# Shaping a nanobody against a Pseudomonas DUF2158 protein

The target is a DUF2158 domain-containing protein from Pseudomonas, and the sequence used may represent just one domain of it.

Target sequence: MRNILKGDVVRLKSGGPLMTVGNLKEQRAILGFAASTFVLCQWFENEHIMEKWFDAAVLQPAGRDAKEKIRL

The binder is a nanobody (VHH), numbered sequentially along its chain rather than by an antibody scheme.

Starting design: DVQLVESGGGLVQAGGSLRVSCAASGRAFLLVAMGWFRQAPGKEREFVAAIRLLVGSTYYADSVKGRFTISRDSAKNTVYLQMNSLKPEDTAVYYCAAKDTFRARGIGKEEYYDYWGQGTQVTVSS

Computed backbone of the complex, before any changes:
Amino acid sequence: MRNILKGDVVRLKSGGPLMTVGNLKEQRAILGFAASTFVLCQWFENEHIMEKWFDAAVLQPAGRDAKEKIRL
Amino acid sequence: DVQLVESGGGLVQAGGSLRVSCAASGRAFLLVAMGWFRQAPGKEREFVAAIRLLVGSTYYADSVKGRFTISRDSAKNTVYLQMNSLKPEDTAVYYCAAKDTFRARGIGKEEYYDYWGQGTQVTVSS
Repeated sequence: MRNILKGDVVRLKSGGPLMTVGNLKEQRAILGFAASTFVLCQWFENEHIMEKWFDAAVLQPAGRDAKEKIRL
Repeated sequence: DVQLVESGGGLVQAGGSLRVSCAASGRAFLLVAMGWFRQAPGKEREFVAAIRLLVGSTYYADSVKGRFTISRDSAKNTVYLQMNSLKPEDTAVYYCAAKDTFRARGIGKEEYYDYWGQGTQVTVSS
């Protein structure tokens, strides 16, 4: 997974709407679950603001900023 | 996987104050909204207050506005309801509720929330 930063534009790897990253948090490994990064994503559905935490592993870079995240 | 546990209920005289707490556990880190509902005997459960956890925006029923304050402690996955100037009409079981997806429309509606606590009794004597 490439670095995801607050303000980035992402989408689910399966498709769906473009989403803005509003926050990030690390969830440490516990009780048989691996450590992971969770990303608070924000988007609109029919003029309704939506907000949900996603595992970073299901997200891909998108939008204009995605090209800058691919550089070495 | 989220569990909500309310605490802090009790008996208080009219005009008094009480603070109830809701501790979220399990996968509580995924929550984006939390709120309070109450149910008096023989009445339907009604909205009291809600908070959007990231930005701290608050929402109140008209009947409690100016008297009740909802707040959060994100370090502990806990929300609080500070109840001041209590009236006998505030007597009810107070339920904590939570959601892992934010939608501004509907935050005051019971069906918006997926996670619920068992409730804590607040009794205001006259």

The site lies on the target's β-strands. It mixes nonpolar side chains (F38, L40, I49, M50, W53) with polar and charged ones (N23, K25, Q27, Q42, E45, H48, E51, K52). All structures and binding outcomes here are computed, and none has been checked by experiment. Each mutant is built from the best design so far and compared with it, so every edit refers to a nanobody residue.

## 1. Mutant L30G, T101S

L30 in CDR1 rests against target F38, while T101 in CDR3 only grazes target M50, E51 and K52. Shrinking both is predicted to diminish binding, and no reliable pose emerges. Glycine removes a nonpolar contact and loosens the backbone, which may explain the loss, but the serine could also contribute.

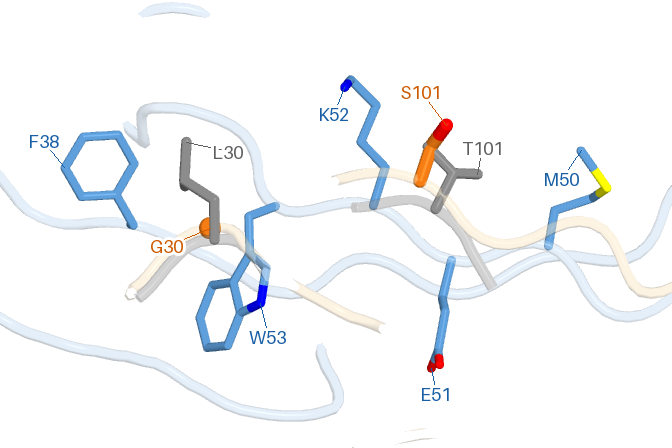
L30G and T101S near target F38, M50, E51, K52 and W53, with old side chains gray, new ones orange and target residues blue. Only one of the repeated predictions is pictured each time, with dashes for its possible hydrogen bonds; a bond that most other predictions lack is treated as absent in the text.

## 2. Mutant V32W

V32 in CDR1 sits at the fringe of target L40, E51 and W53. With tryptophan, predicted binding is essentially unchanged, and the edit is not kept. The large ring finds no stable partner. Nanobody R27 gains packing on target F33 and F38, and T101 on target W43, but other contacts vanish, including the salt bridge from R52 to target E51. These changes may roughly cancel.

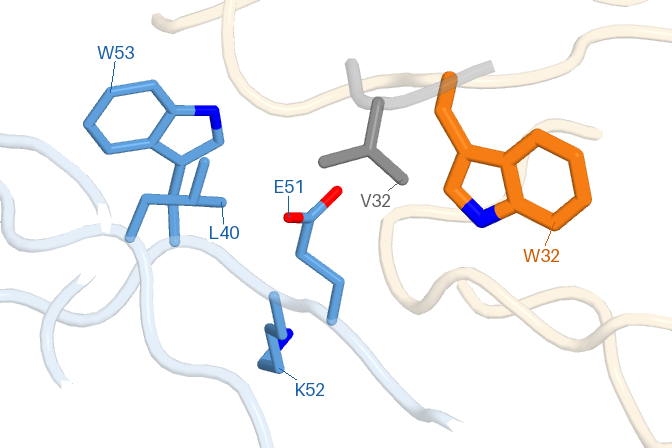
V32W near target L40, E51, K52 and W53.

## 3. Mutant L54I

L54 in CDR2 lies against target N23 and L40. Its isomer isoleucine gives a predicted gain, making this the best design so far. I54 keeps target L40 and trades N23 for W53, while nanobody R27 picks up target F33. Branching closer to the backbone probably suits this nonpolar patch.

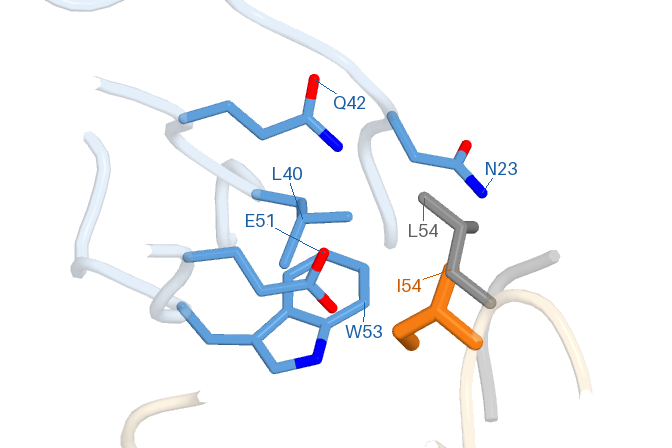
L54I near target N23, L40, Q42, E51 and W53.

## 4. Mutant D100N, F102N

In CDR3, D100 forms a salt bridge with target K52. F102 packs against target I49 and E51 and shares a backbone hydrogen bond with E51. The double edit is disfavored by the calculation, which cannot place the nanobody with confidence. Losing either the charge or the aromatic surface could be responsible.

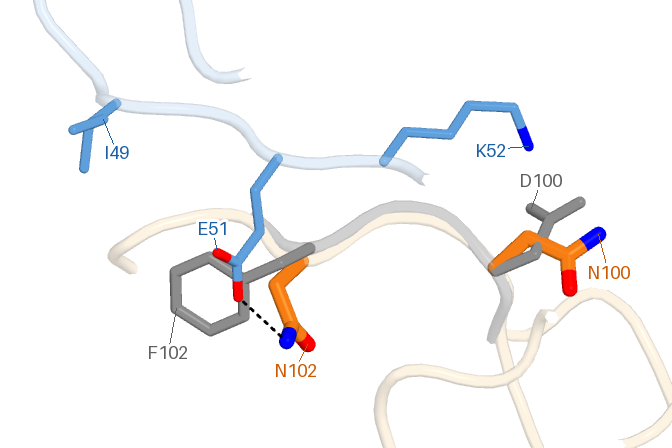
D100N and F102N near target I49, E51 and K52.

## 5. Mutant D100E, T101N

These edits lengthen the acid paired with target K52 and replace the threonine that brushes target M50, E51 and K52. The result is a predicted loss, with no dependable pose. Because glutamate preserves the charge, suspicion leans toward T101N, though this pair cannot settle the matter.

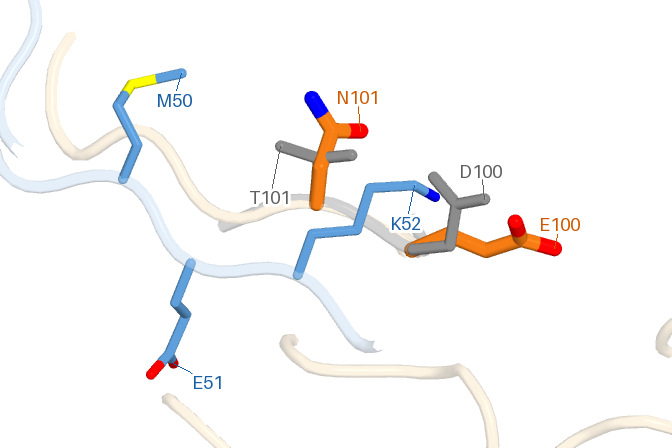
D100E and T101N near target M50, E51 and K52.

## 6. Mutant V32P, D100E

V32 makes only marginal contact with target L40, E51 and W53, and D100 pairs with target K52. This combination is predicted to boost binding, and both edits are carried forward.

P32 packs against target E51, and E100 makes a hydrogen bond involving the backbone with target K52. Nanobody A104 gains a backbone hydrogen bond to target I49, I54 regains target N23, and R27 leaves target F33. Proline may stiffen CDR1 in a useful shape, but neither edit can be credited alone. Glutamate at 100 is evidently acceptable in this setting.

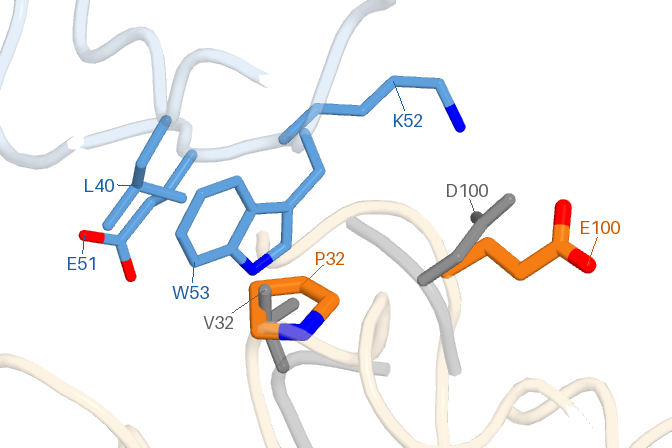
V32P and D100E near target L40, E51, K52 and W53.

## 7. Mutant F29Y, L31E

In CDR1, F29 packs against target Q27 and F38 and makes a backbone hydrogen bond to target K25. L31 just reaches target W53. Together the edits bring a large predicted loss, and the pose becomes uncertain. A new acid near target W53 and E51 could be costly to bury, although the tyrosine hydroxyl may share the blame.

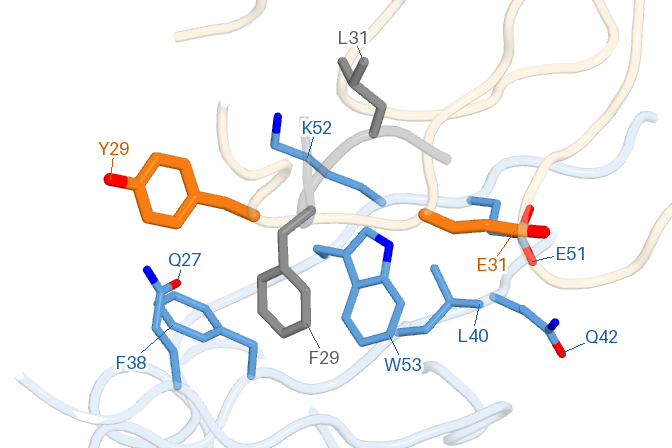
F29Y and L31E, laid onto the earlier design's pose, near target Q27, F38, L40, Q42, E51, K52 and W53.

## 8. Mutant A104S

A104 in CDR3 is hydrogen-bonded to target I49, backbone to backbone. Serine is computed to be favorable and joins the best design so far. The existing bond survives, and the new hydroxyl also bonds to the backbone of target I49. A small polar side chain probably helps by satisfying an exposed group on the strand.

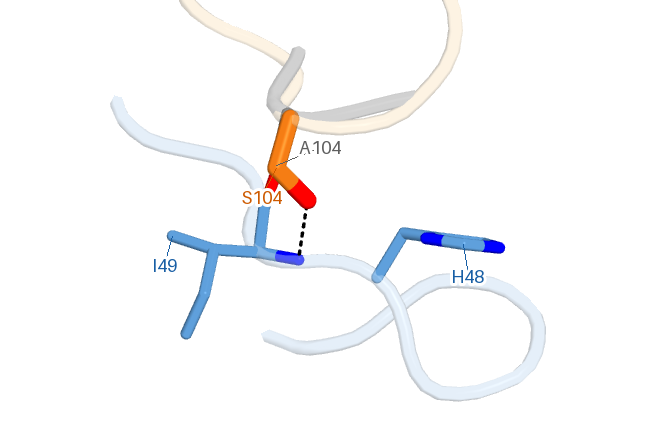
A104S near target H48 and I49.

## 9. Mutant L30I

L30 now contacts both F38 and W53 of the target. The calculation is indifferent to isoleucine, so leucine stays. I30 loses target F38 and only skims W53, but nanobody P32 gains packing on that tryptophan, perhaps making up the difference.

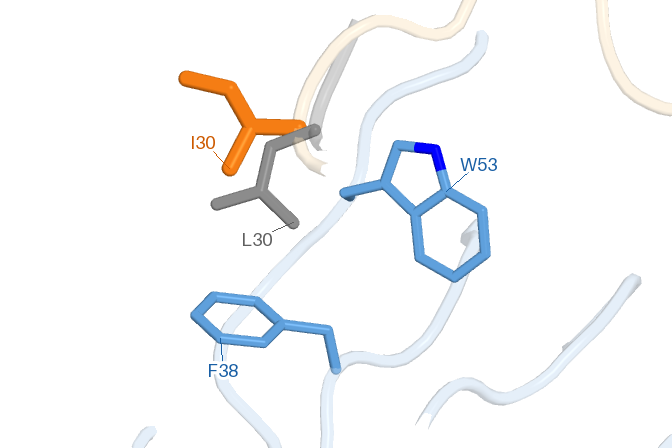
L30I near target F38 and W53.

## 10. Mutant R52K

Nanobody R52, in CDR2, forms a salt bridge with target E51. Lysine is predicted to diminish binding sharply. The bridge survives, yet P32 loses target E51, I54 loses target N23, and T101 loses a hydrogen bond it has been making to target K52. Charge alone seems insufficient: arginine's longer reach and flat guanidinium group may set the spacing for neighboring contacts.

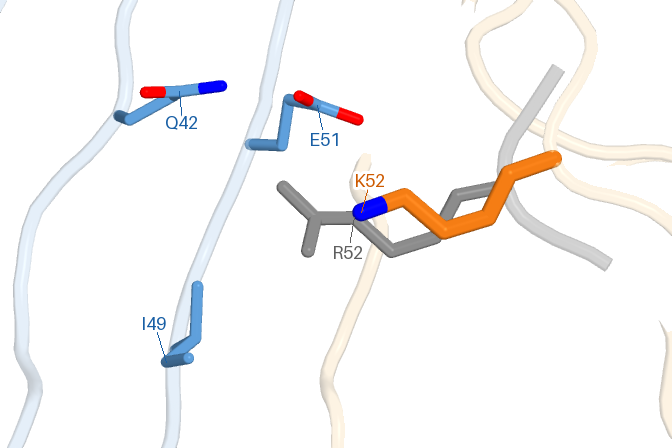
R52K near target Q42, I49 and E51.

## 11. Mutant F29R

F29 lies on target Q27 and F38, with its backbone bonded to target K25. Arginine leaves predicted binding about level and is not adopted. R29 holds no lasting contact, while nanobody L30 gains target K25. The phenyl ring therefore looks dispensable, which tentatively points to L31E as the problem in mutant 7.

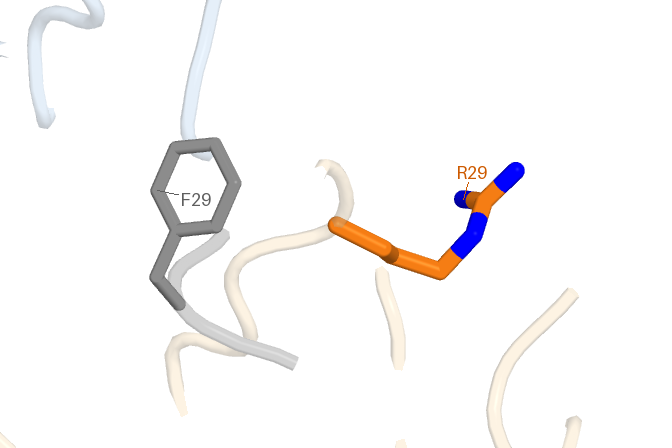
F29R, with the old binder laid onto the new pose and no target residue close enough to be drawn.

## 12. Mutant L30W, F102Y

L30 touches target F38 and W53, while F102 touches target I49 and bonds to the backbone of E51. Enlarging both is strongly disfavored by the calculation.

W30 spreads over target K25, Q27, F38 and W53, with a backbone hydrogen bond to W53. However, Y102 keeps only its contacts with target E51, and the hydrogen bonds from F29 to target K25 and from T101 to target K52 disappear. The added bulk may displace the loops, so broader contact need not mean a better fit.

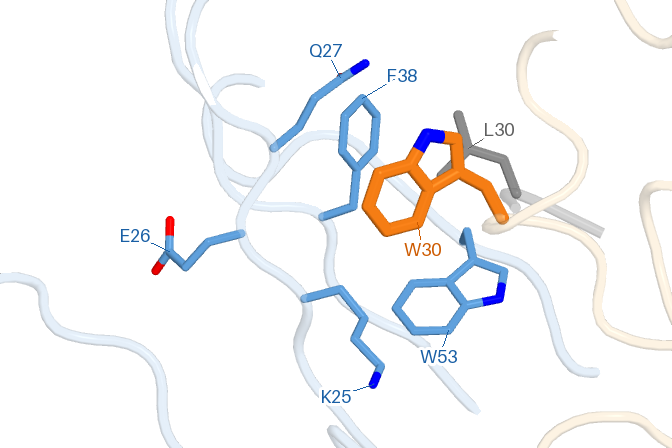
L30W near target K25, E26, Q27, F38 and W53.

## 13. Mutant R52Y

This edit puts a neutral aromatic ring in place of the arginine paired with target E51. A large predicted loss follows, and no convincing pose is found. Tyrosine cannot form the salt bridge, and its rigid ring probably fits poorly in arginine's place.

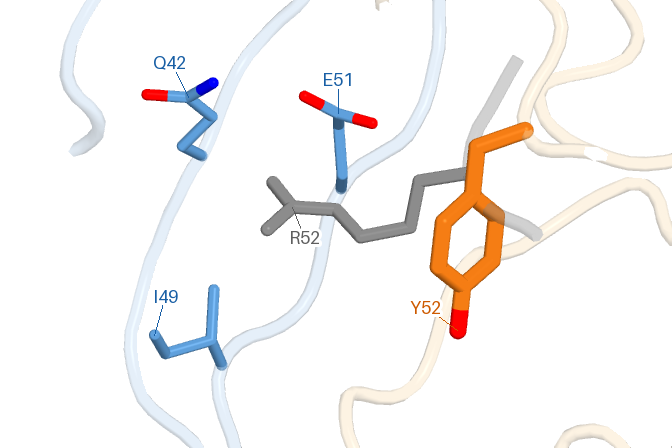
R52Y near target Q42, I49 and E51.

## 14. Mutant F102Y

Here the ring lying against target I49 and E51 gains a hydroxyl, with no other edit. This is computed to be unfavorable. Y102 retains its packing and backbone bond with target E51 but loses I49, and T101 loses its bond to target K52. The hydroxyl may crowd this spot. The loss is smaller than in mutant 12, suggesting that L30W adds its own penalty there.

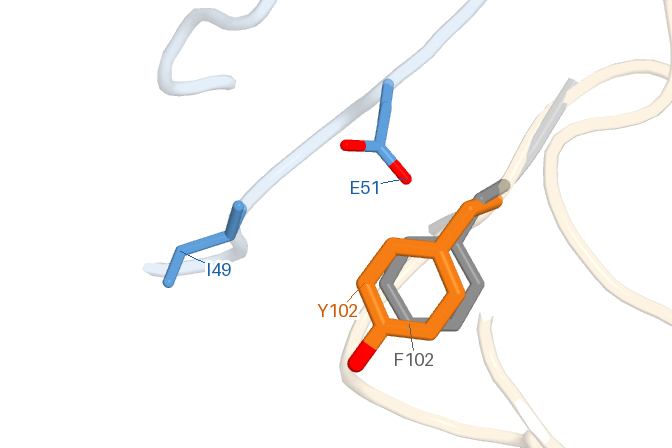
F102Y near target I49 and E51.

## 15. Mutant R103L

R103 in CDR3 rests on target M50. Leucine is predicted to diminish binding. L103 still packs on that methionine and T101 gains packing on target K52, so the contacts do not explain the loss. One possibility is that a positive charge is useful near target E45.

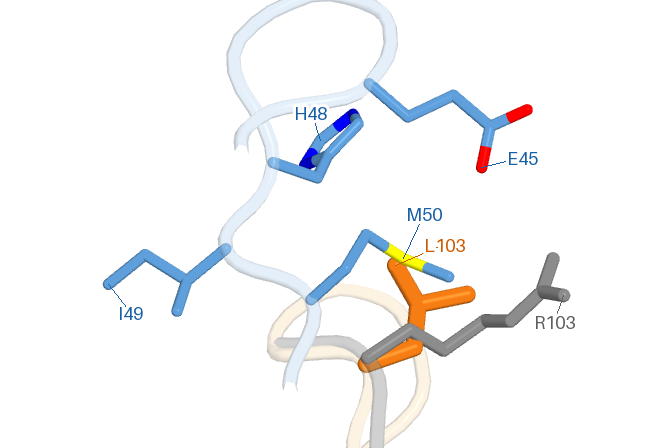
R103L near target E45, H48, I49 and M50.

## 16. Mutant K99A, R105N

In CDR3, K99 has no regular target partner, while R105 packs against target H48 and hydrogen-bonds to it. The pair is favored by the calculation, and both edits are kept.

A99 stays off the target, and N105 retains the packing on H48 without the hydrogen bond. R103 gains a salt bridge with target E45, while T101 gives up its bond to target K52, which thus appears nonessential. Removing two long, positive side chains may let the loop resettle, but their separate effects are unknown.

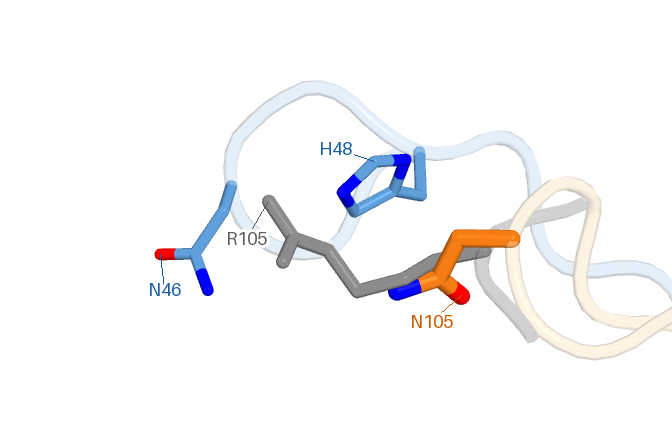
R105N near target N46 and H48.

## 17. Mutant R52P

Proline replaces the arginine that bridges to target E51. The calculation finds this highly unfavorable. P52 hardly reaches E51, F29 loses its backbone bond to target K25, and I54 loses target N23. Proline offers neither reach nor charge, and it may also distort the nanobody's backbone.

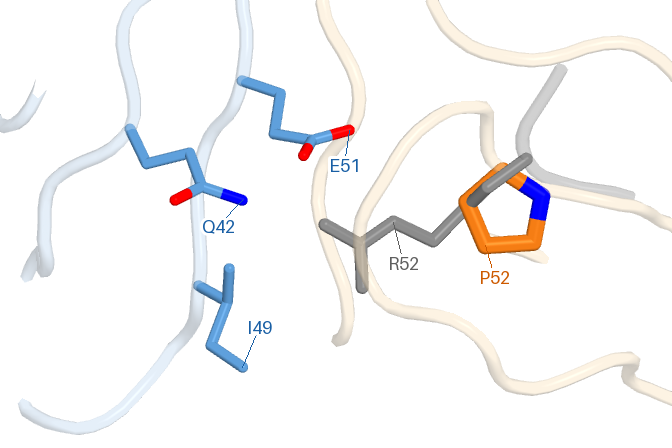
R52P near target Q42, I49 and E51.

## What this target wants from a binder

The best design overall is mutant 16, carrying V32P, L54I, K99A, D100E, A104S and R105N. Its modelled interface is confident, with a large predicted gain over the start.

Final design: DVQLVESGGGLVQAGGSLRVSCAASGRAFLLPAMGWFRQAPGKEREFVAAIRLIVGSTYYADSVKGRFTISRDSAKNTVYLQMNSLKPEDTAVYYCAAAETFRSNGIGKEEYYDYWGQGTQVTVSS

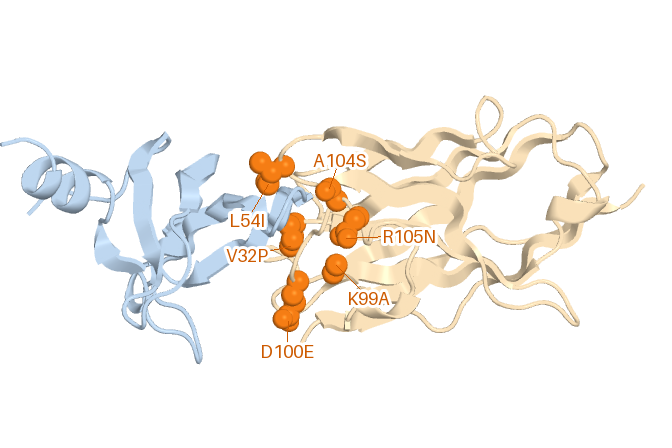
The whole final complex, with the target pale blue, the binder pale orange and side chains that differ from the start as orange spheres.

The predictions favor arginine at nanobody position 52, facing target E51. Lysine, tyrosine and proline all bring large predicted losses there.

In CDR3, they favor backbone hydrogen bonds from F102 and S104 to target E51 and I49, reinforced by the serine hydroxyl. Salt bridges flank these in the final model, from E100 to target K52 and from R103 to target E45. Tyrosine at 102 and leucine at 103 are best avoided.

On the nonpolar patch of target F38, L40 and W53, the predictions favor medium aliphatic side chains: isoleucine at 54, and leucine or isoleucine at 30. Position 29 is more forgiving. P32, E100, A99 and N105 are supported only in pairs. Likewise, the cautions against glycine or tryptophan at 30, glutamate at 31, asparagine at 100 or 102, and replacing T101 all rest on double edits.